# Fitting a nanobody to the strands of KlcA

A leucine on a strand of the bacterial protein KlcA sits where two loops of a designed nanobody meet: CDR1 leans on its side chain while CDR3 hydrogen-bonds to its backbone. All structures and outcomes here are computed predictions, with no assay behind them.

The target, KlcA: MMQTELNPLICSLVATPRRMAAMPRYVGRFYVVFESMLYQQMKGLCREYRGAYWLMWELSNGGFYMAPGRRDEMLNIEAMNYFSGQMSADAAGITACLYLYSHLSFHTEGADQERFSRLYHSLRDWACEHDEKEAILAAID

The starting nanobody: QVQLQESGGGLVQAGGSLRLSCAVSGITFSANNLYWYRQAPGKQRELVAIIRSSGGAKYADSAKGRFTISRDNTKNTVYLQMDNLKPEDTAVYYCNAYENSVQYWGQGTQVTVSS

Computed backbone of the complex, before any changes:
Amino acid sequence: MMQTELNPLICSLVATPRRMAAMPRYVGRFYVVFESMLYQQMKGLCREYRGAYWLMWELSNGGFYMAPGRRDEMLNIEAMNYFSGQMSADAAGITACLYLYSHLSFHTEGADQERFSRLYHSLRDWACEHDEKEAILAAID
Amino acid sequence: QVQLQESGGGLVQAGGSLRLSCAVSGITFSANNLYWYRQAPGKQRELVAIIRSSGGAKYADSAKGRFTISRDNTKNTVYLQMDNLKPEDTAVYYCNAYENSVQYWGQGTQVTVSS
């Protein structure tokens, strides 16, 4: 059997002093409203969600996402496609971002549409390498 | 000032075990993923193991079943437990982390496995 190389995507924390510069690079003009839109996505997925400080993550494929800072906290997720299950806060943040990117790519045009389409696909590739990929993919299916 | 410092390398006979440590400062350790790489003489540096901030681990095929990566967030330290060592594991082992999309390396620790 031939040995394959380990070649994973890299996920890197955006340190707090760098957050204001990072957001516009990834989400463009939507940086003003992105966090509020993301919070609404999370409330739609987890009705008991009360908010938290969210961490920002950069991916080596150009992806970007945010997730609640208590990354191992388990949240009850109920998606509109009838998925029902638990996810860590990190997985739930990824799921919420995938829904938001899909929404924004569908409701924008031109450069904005292309931006959110790229963000969606880059983050979906990360989800495929995630420990909770089955739950994430089921929730967005 | 980001610093990563490996320790625990040395000479060991085949079938033996070693535990590597890497002390990390200057990044948000508990939130970041940590990585072990190795570089054998005449070869390119290769990724051996990843430990996520959540504690989830991922391994290269050559390491699966023999190596265990772990972390201690109270000591800002990542570990690599290496069991059933083989001469092919002889390499300099490097600790690695990313923050703000910048990659940081330690100086490395030599692991030598004799037959």
């Amino acid at each position: 059997m031939m040995q394959t190389e380990l070649n994973p995507l890299i996920c890197s924390l955006v340190a707090t002093p760098r957050r204001m510069a990072a957001m516009p690079r990834y989400v463009g003009r939507f940086y003003v409203v992105f966090e509020s839109m993301l919070y609404q996505q999370m409330k739609g997925l987890c009705r008991e969600y009360r908010g938290a400080y969210w961490l920002m993550w950069e991916l080596s494929n150009g992806g970007f996402y945010m997730a609640p800072g208590r990354r191992d906290e388990m949240l009850n997720i109920e998606a509109m496609n009838y998925f029902s299950g638990q996810m860590s806060a990190d997985a739930a943040g990824i799921t919420a971002c995938l829904y938001l990117y899909s929404h924004l790519s569908f409701h924008t045009e031109g450069a904005d549409q292309e931006r959110f389409s790229r963000l969606y696909h880059s983050l979906r590739d990360w989800a495929c390498e995630h420990d909770e990929k089955e739950a994430i993919l089921a929730a967005i299916d | 000032q980001v610093q990563l410092q490996e320790s625990g390398g040395g000479l060991v006979q085949a079938g033996g075990s070693l535990r590597l440590s890497c002390a990390v400062s200057g990044i948000t350790f508990s939130a970041n993923n940590l990585y072990w790489y190795r570089q054998a003489p005449g070869k390119q540096r290769e990724l051996v193991a990843i430990i996520r901030s959540s504690g989830g681990a991922k391994y290269a095929d050559s390491a699966k079943g023999r190596f265990t990566i772990s972390r201690d967030n109270t000591k800002n330290t990542v570990y690599l437990q290496m069991d059933n060592l083989k001469p092919e594991d002889t390499a300099v082992y490097y600790c690695n982390a990313y923050e703000n999309s910048v990659q940081y390396w330690g100086q490395g620790t030599q692991v030598t496995v004799s037959s």

Numbering runs sequentially along each chain rather than by an antibody scheme, and that target leucine is Leu13. Each round makes substitutions in the best nanobody so far, called the reference.

## The loops around Leu13

Round 1 makes p.Ala31Leu in CDR1, where alanine rests on target Leu13 and bonds through its backbone to target Arg71. The variant is predicted to perform better than the starting design and becomes the reference. Leucine keeps both contacts and also reaches target Leu55, although binder Glu99 leaves target Ala15. The longer side chain probably covers more of this hydrophobic patch.

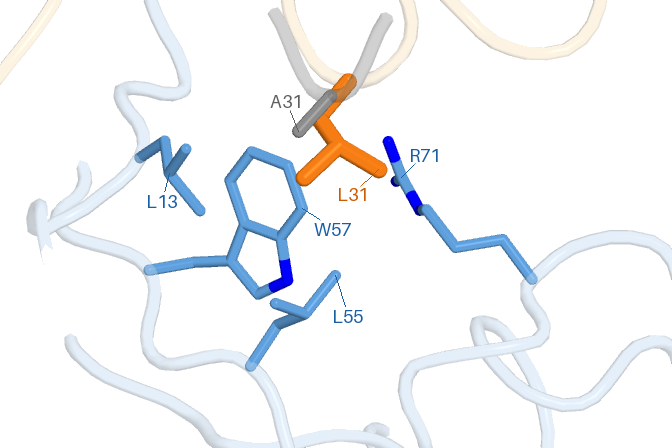
The p.Ala31Leu site, with the old side chain gray, the new one orange, and target Leu13, Leu55, Trp57 and Arg71 blue. Here and below, any dashes link polar atoms that lie close in one sampled model; the text counts only contacts that most of the models share.

Round 2 combines p.Arg52Tyr, p.Ser53Gln and p.Asn100Asp. Binder Arg52 hydrogen-bonds to the backbone of target Glu129, Ser53 bonds to target Arg71, and Asn100 lies along target Ser12, Leu13, Ala15 and Arg18. Placed in the reference, the trio leaves predicted binding where it was and is set aside. Tyr52 now meets target Trp126, Gln53 lies against target Trp57 and Arg71, and Asp100 adds a salt bridge to target Arg18. These gains may simply offset the lost side-chain hydrogen bonds.

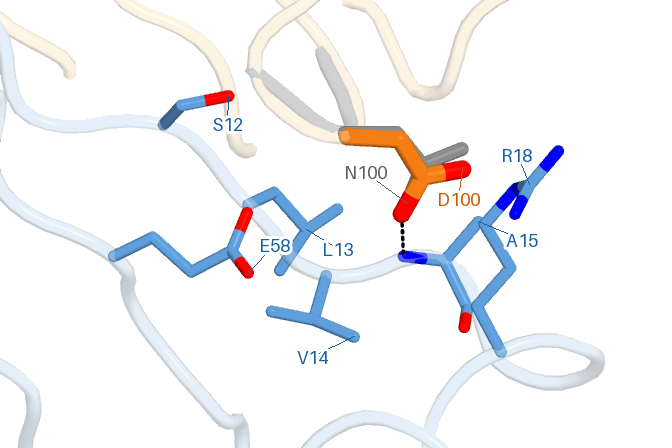
The p.Asn100Asp site with target Ser12, Leu13, Ala15 and Arg18.

Round 3 tries p.Tyr98Ile, replacing a CDR3 ring that lies against target Ile10. Following this substitution, KlcA is expected to be bound far worse, and no reliable complex emerges. A shorter, branched side chain probably cannot supply the ring's broad surface.

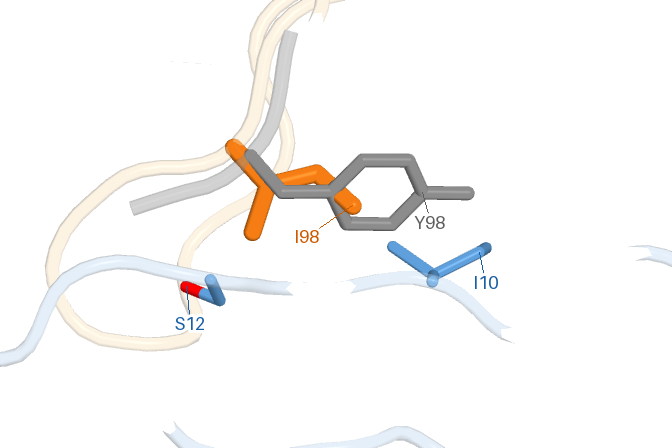
The p.Tyr98Ile site beside target Ile10 and Ser12.

Round 4 makes p.Asn32Met at a CDR1 position that only grazes target Leu13. KlcA is predicted to find this an unchanged partner, so the reference stays. Methionine is just as marginal a contact, and binder Leu31 loses touch with that leucine. The extra hydrophobic surface apparently finds little use.

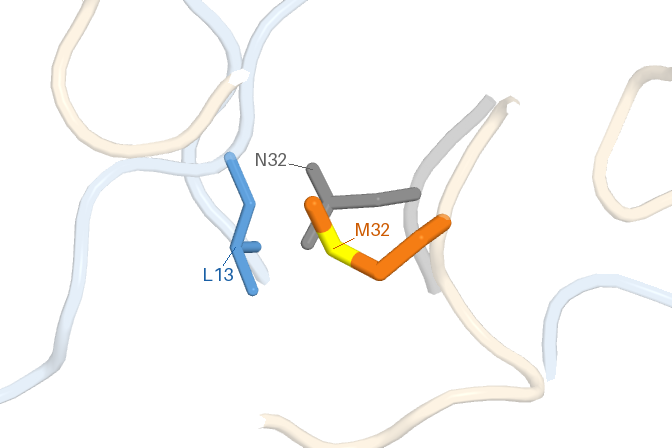
The p.Asn32Met site next to target Leu13.

## From Asp131 back to the strand

Round 5 introduces p.Gly56Ser in CDR2, where glycine scarcely reaches target Asp131. Predicted affinity improves, and the substitution is kept. The new hydroxyl hydrogen-bonds to that aspartate, a likely source of the gain, since glycine has no side chain to offer a carboxylate.

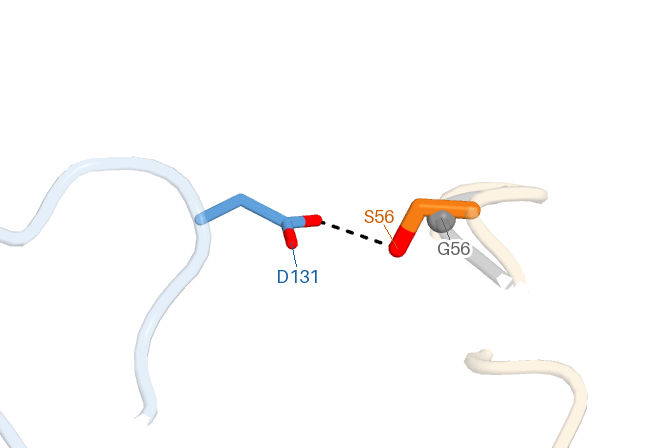
The p.Gly56Ser site with target Asp131.

Round 6 tests p.Asn32Asp on the asparagine that brushes target Leu13. The variant is predicted to perform far worse than the reference, with no dependable binding arrangement. Aspartate is nearly the same shape as asparagine, and methionine is tolerated here, so the negative charge is the likely problem.

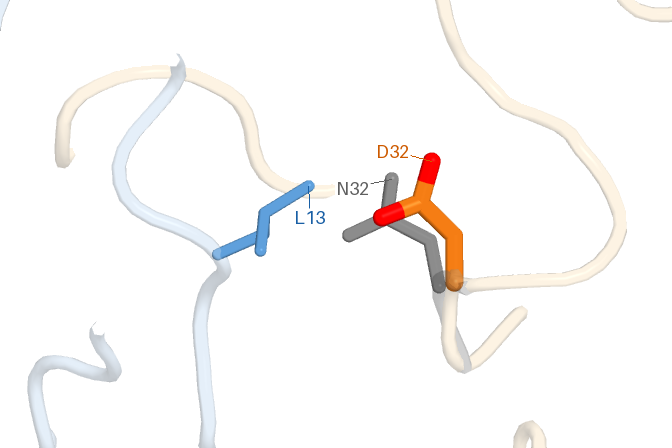
The p.Asn32Asp variant laid onto the earlier design's pose, beside target Leu13.

Round 7 brings together p.Lys58Arg, p.Tyr98Trp and p.Asn100Asp. Binder Lys58 touches target Leu6, Tyr98 covers target Ile10, and Asn100 follows the strand to target Arg18. The set shifts predicted binding favorably, and all three are carried forward. Arg58 only skims target Leu6 and Glu129, Trp98 keeps a ring on target Ile10, and Asp100 pairs its charge with target Arg18. The larger ring or the salt bridge could help, but this round cannot apportion credit.

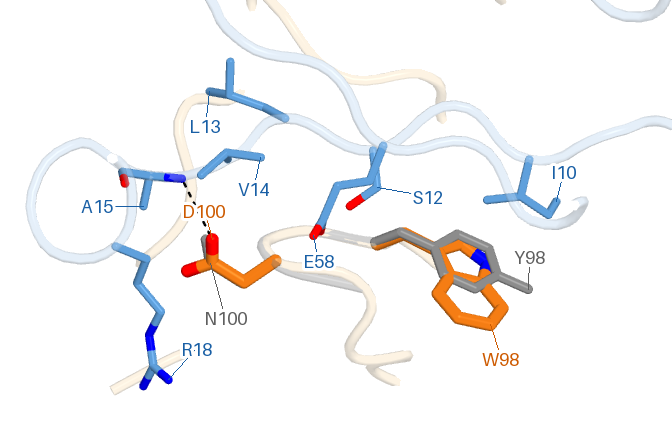
The p.Asn100Asp and p.Tyr98Trp sites with target Ile10, Leu13, Ala15 and Arg18.

Round 8 combines p.Leu31Ile, p.Arg58Tyr and p.Asp100Asn. Binder Leu31 nestles against target Leu13, Leu55 and Arg71, Arg58 is near target Leu6 and Glu129, and Asp100 pairs with target Arg18. Afterward, KlcA is expected to be bound far worse, and the model cannot place the nanobody with confidence. Asn100 serves in earlier references, which casts suspicion on the branching of Ile31 or the ring of Tyr58, though neither is isolated.

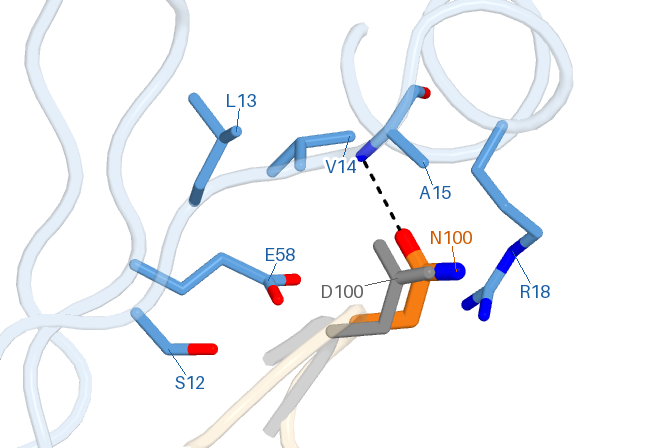
The p.Asp100Asn site with target Ser12, Leu13, Ala15 and Arg18.

Round 9 makes p.Arg58Phe alone, at the arginine skimming target Leu6 and Glu129. KlcA is predicted to find this a looser partner, so arginine stays. Phenylalanine makes only glancing contact with target Asp131, and a rigid nonpolar ring may suit this acidic edge poorly.

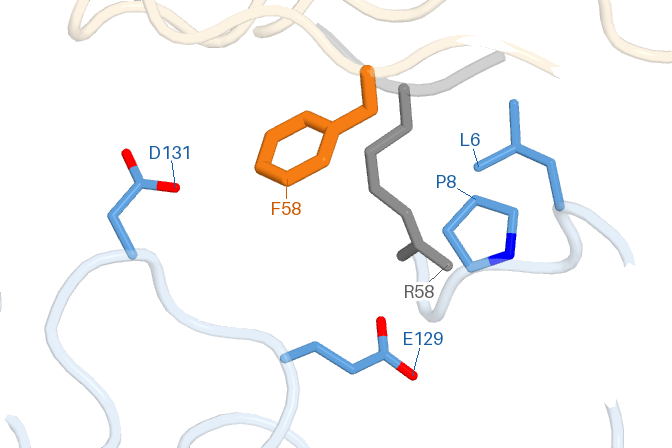
The p.Arg58Phe site among target Leu6, Pro8, Glu129 and Asp131.

## Along the target from Ile10 to Arg18

Round 10 joins p.Tyr35Leu, p.Ile50Tyr and p.Asp100Met. Binder Tyr35 sits on target Ile10, Ile50 on target Leu6 and Pro8, and Asp100 against target Ala15 and Arg18. Predicted affinity falls sharply, and no trustworthy pose remains. Removing a ring, crowding a packed position and losing a charge could each contribute, but their effects cannot be separated here.

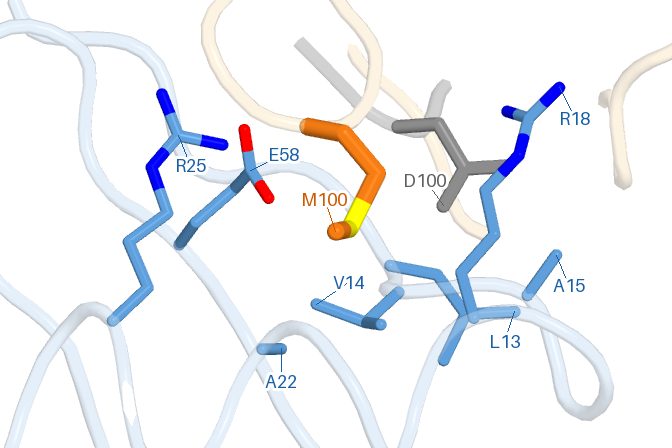
The p.Asp100Met site with target Leu13, Ala15, Arg18 and Glu58.

Round 11 makes p.Ser101Thr. This CDR3 serine bonds to target Glu58 through its hydroxyl and to target Ser12 through its backbone. The variant is predicted to perform far worse than the reference. Threonine keeps the backbone bond but merely presses against the glutamate, and binder Ala60 loses target Leu6. The added methyl group probably keeps the hydroxyl from lining up with its partner.

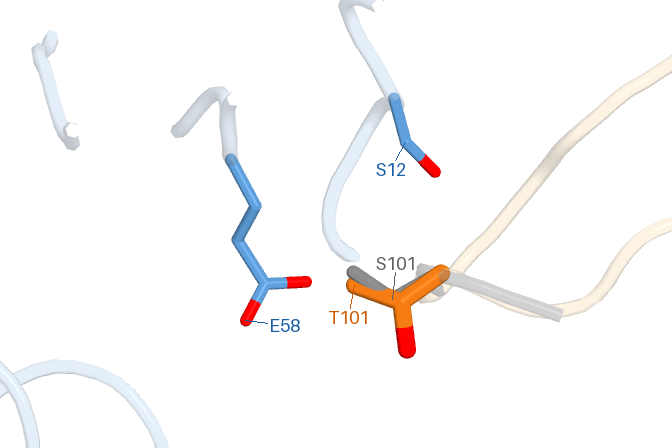
The p.Ser101Thr site with target Ser12 and Glu58.

Round 12 repeats p.Asn32Asp at the fringe of target Leu13. Placed in the updated reference, it again shifts predicted binding very unfavorably and yields no credible complex. The slight original contact does not explain this, though stripping water from an unpaired carboxylate could be costly.

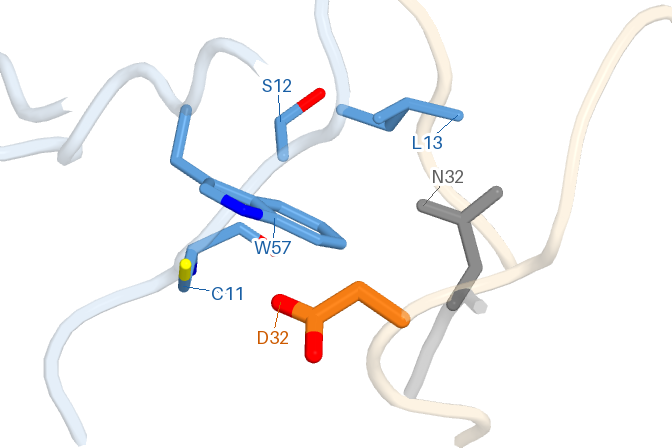
The p.Asn32Asp variant laid onto the earlier design's pose, near target Cys11, Ser12, Leu13 and Trp57.

Round 13 tries p.Asp100Ser, replacing the residue that bonds along the strand and pairs with target Arg18. KlcA is expected to be bound about as well as by the reference, which keeps its aspartate. Serine loses the salt bridge but retains hydrogen bonds to the backbone of target Leu13 and Ala15. Binder Asn32, Glu99 and Ser101 gain contacts, while Ala60 leaves target Leu6. The salt bridge therefore seems dispensable, perhaps because nearby residues compensate.

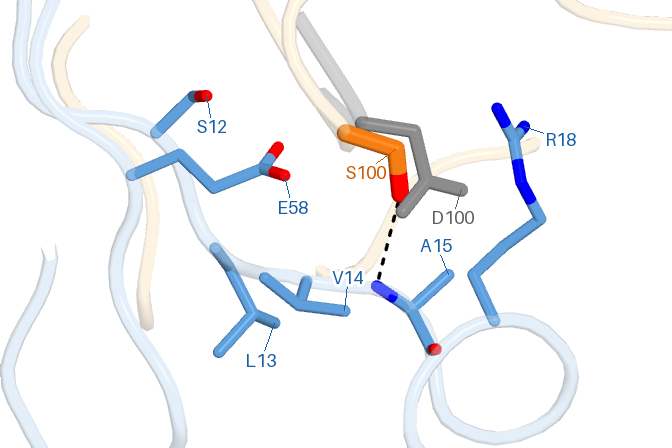
The p.Asp100Ser site with target Ser12, Leu13, Ala15 and Arg18.

## Around Arg71, Ile10 and Leu6

Round 14 makes p.Ser53Val, where the CDR2 serine hydrogen-bonds to target Arg71. KlcA is predicted to find this a tighter partner, and it becomes the reference. Valine rests against the arginine, whose hydrocarbon stem probably makes a good nonpolar surface. Elsewhere, binder Asn32 gains a bond to the backbone of target Leu13, and binder Asp100 loses its bond to target Ser12.

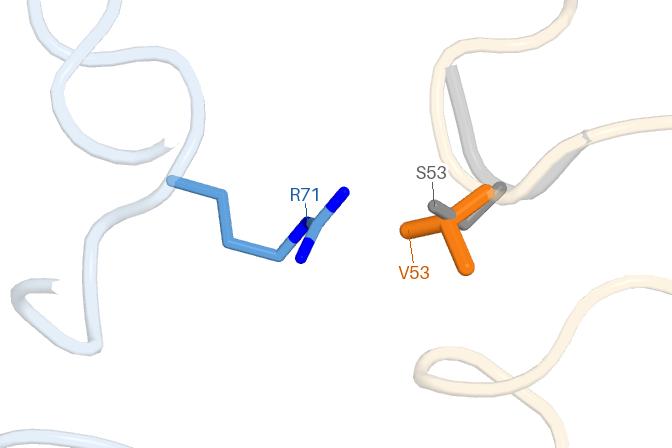
The p.Ser53Val site beside target Arg71.

Round 15 introduces p.Tyr35Ser at the CDR1 ring lying on target Ile10. Predicted affinity is greatly reduced. Serine makes no lasting contact with KlcA, and binder Glu99 slips off target Leu13. The small side chain likely leaves a gap where the ring covers the isoleucine.

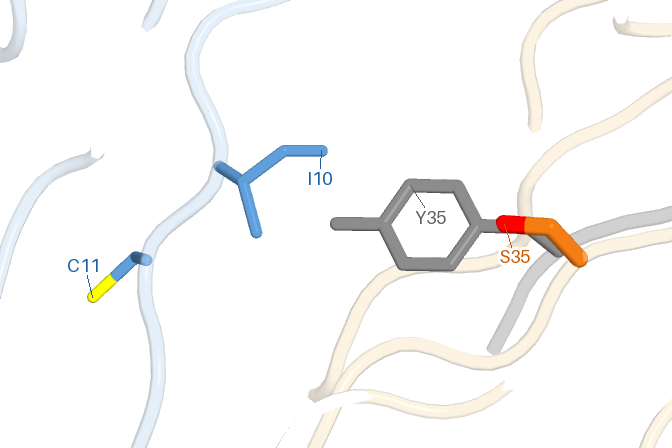
The p.Tyr35Ser site with target Ile10 and Cys11.

Round 16 tests p.Tyr59Asp on a CDR2 tyrosine that just brushes target Leu6. The variant is predicted to perform worse than the reference and is dropped. Aspartate finds no stable partner on KlcA. So faint a lost contact explains little, and the ring may instead support the nanobody's own structure.

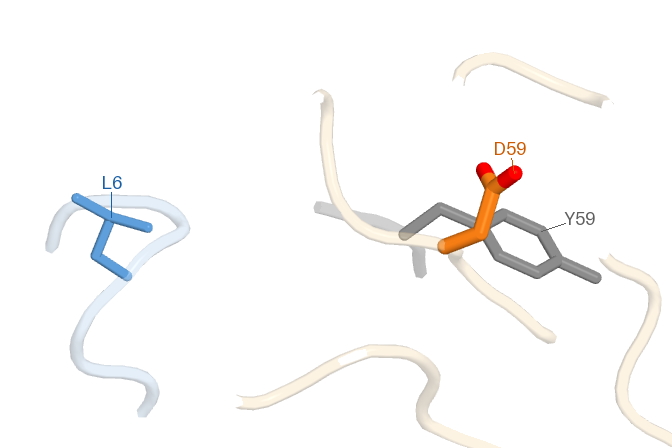
The p.Tyr59Asp site near target Leu6.

Round 17 makes p.Arg58Ile, at an arginine that in the current reference forms a salt bridge with target Asp131. The substitution leaves predicted binding about where it was and is not adopted. Isoleucine gives up the bridge and settles against target Leu6, apparently an even trade.

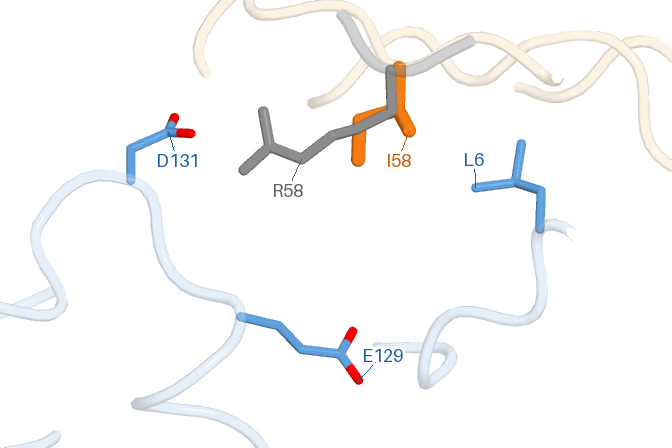
The p.Arg58Ile site with target Leu6, Glu129 and Asp131.

## The whole interface

The best design is the reference from round 14, predicted to bind far better than the start and modelled with a confident interface. It carries p.Ala31Leu, p.Ser53Val, p.Gly56Ser, p.Lys58Arg, p.Tyr98Trp and p.Asn100Asp.

Its sequence: QVQLQESGGGLVQAGGSLRLSCAVSGITFSLNNLYWYRQAPGKQRELVAIIRVSGSARYADSAKGRFTISRDNTKNTVYLQMDNLKPEDTAVYYCNAWEDSVQYWGQGTQVTVSS

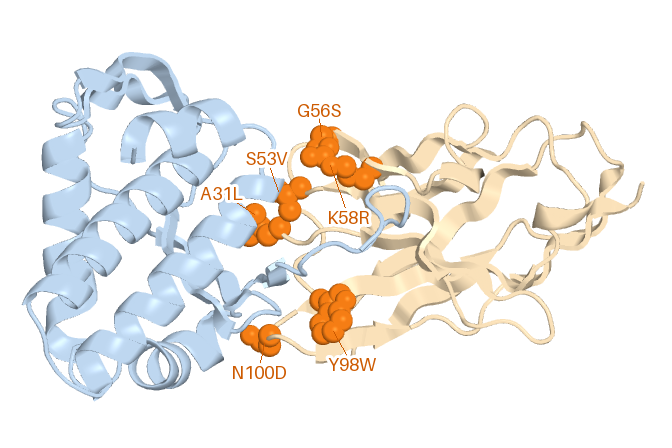
The final complex, with KlcA pale blue, the nanobody pale orange, and side chains that differ from the start as orange spheres.

The predictions favor a binder that covers KlcA's nonpolar surfaces: leucine at position 31 against target Leu13 and Leu55, valine at 53 against target Arg71, and aromatic rings at 35 and 98 over target Ile10. They also favor serines at 56 and 101, hydrogen-bonded to target Asp131 and Glu58 respectively. Binder position 100 holds the target's backbone with either aspartate or serine, and position 58 accepts arginine or isoleucine.

The predictions disfavor aspartate at binder positions 32 and 59, phenylalanine at 58, smaller replacements for the rings at 35 and 98, and even the extra methyl group of threonine at 101.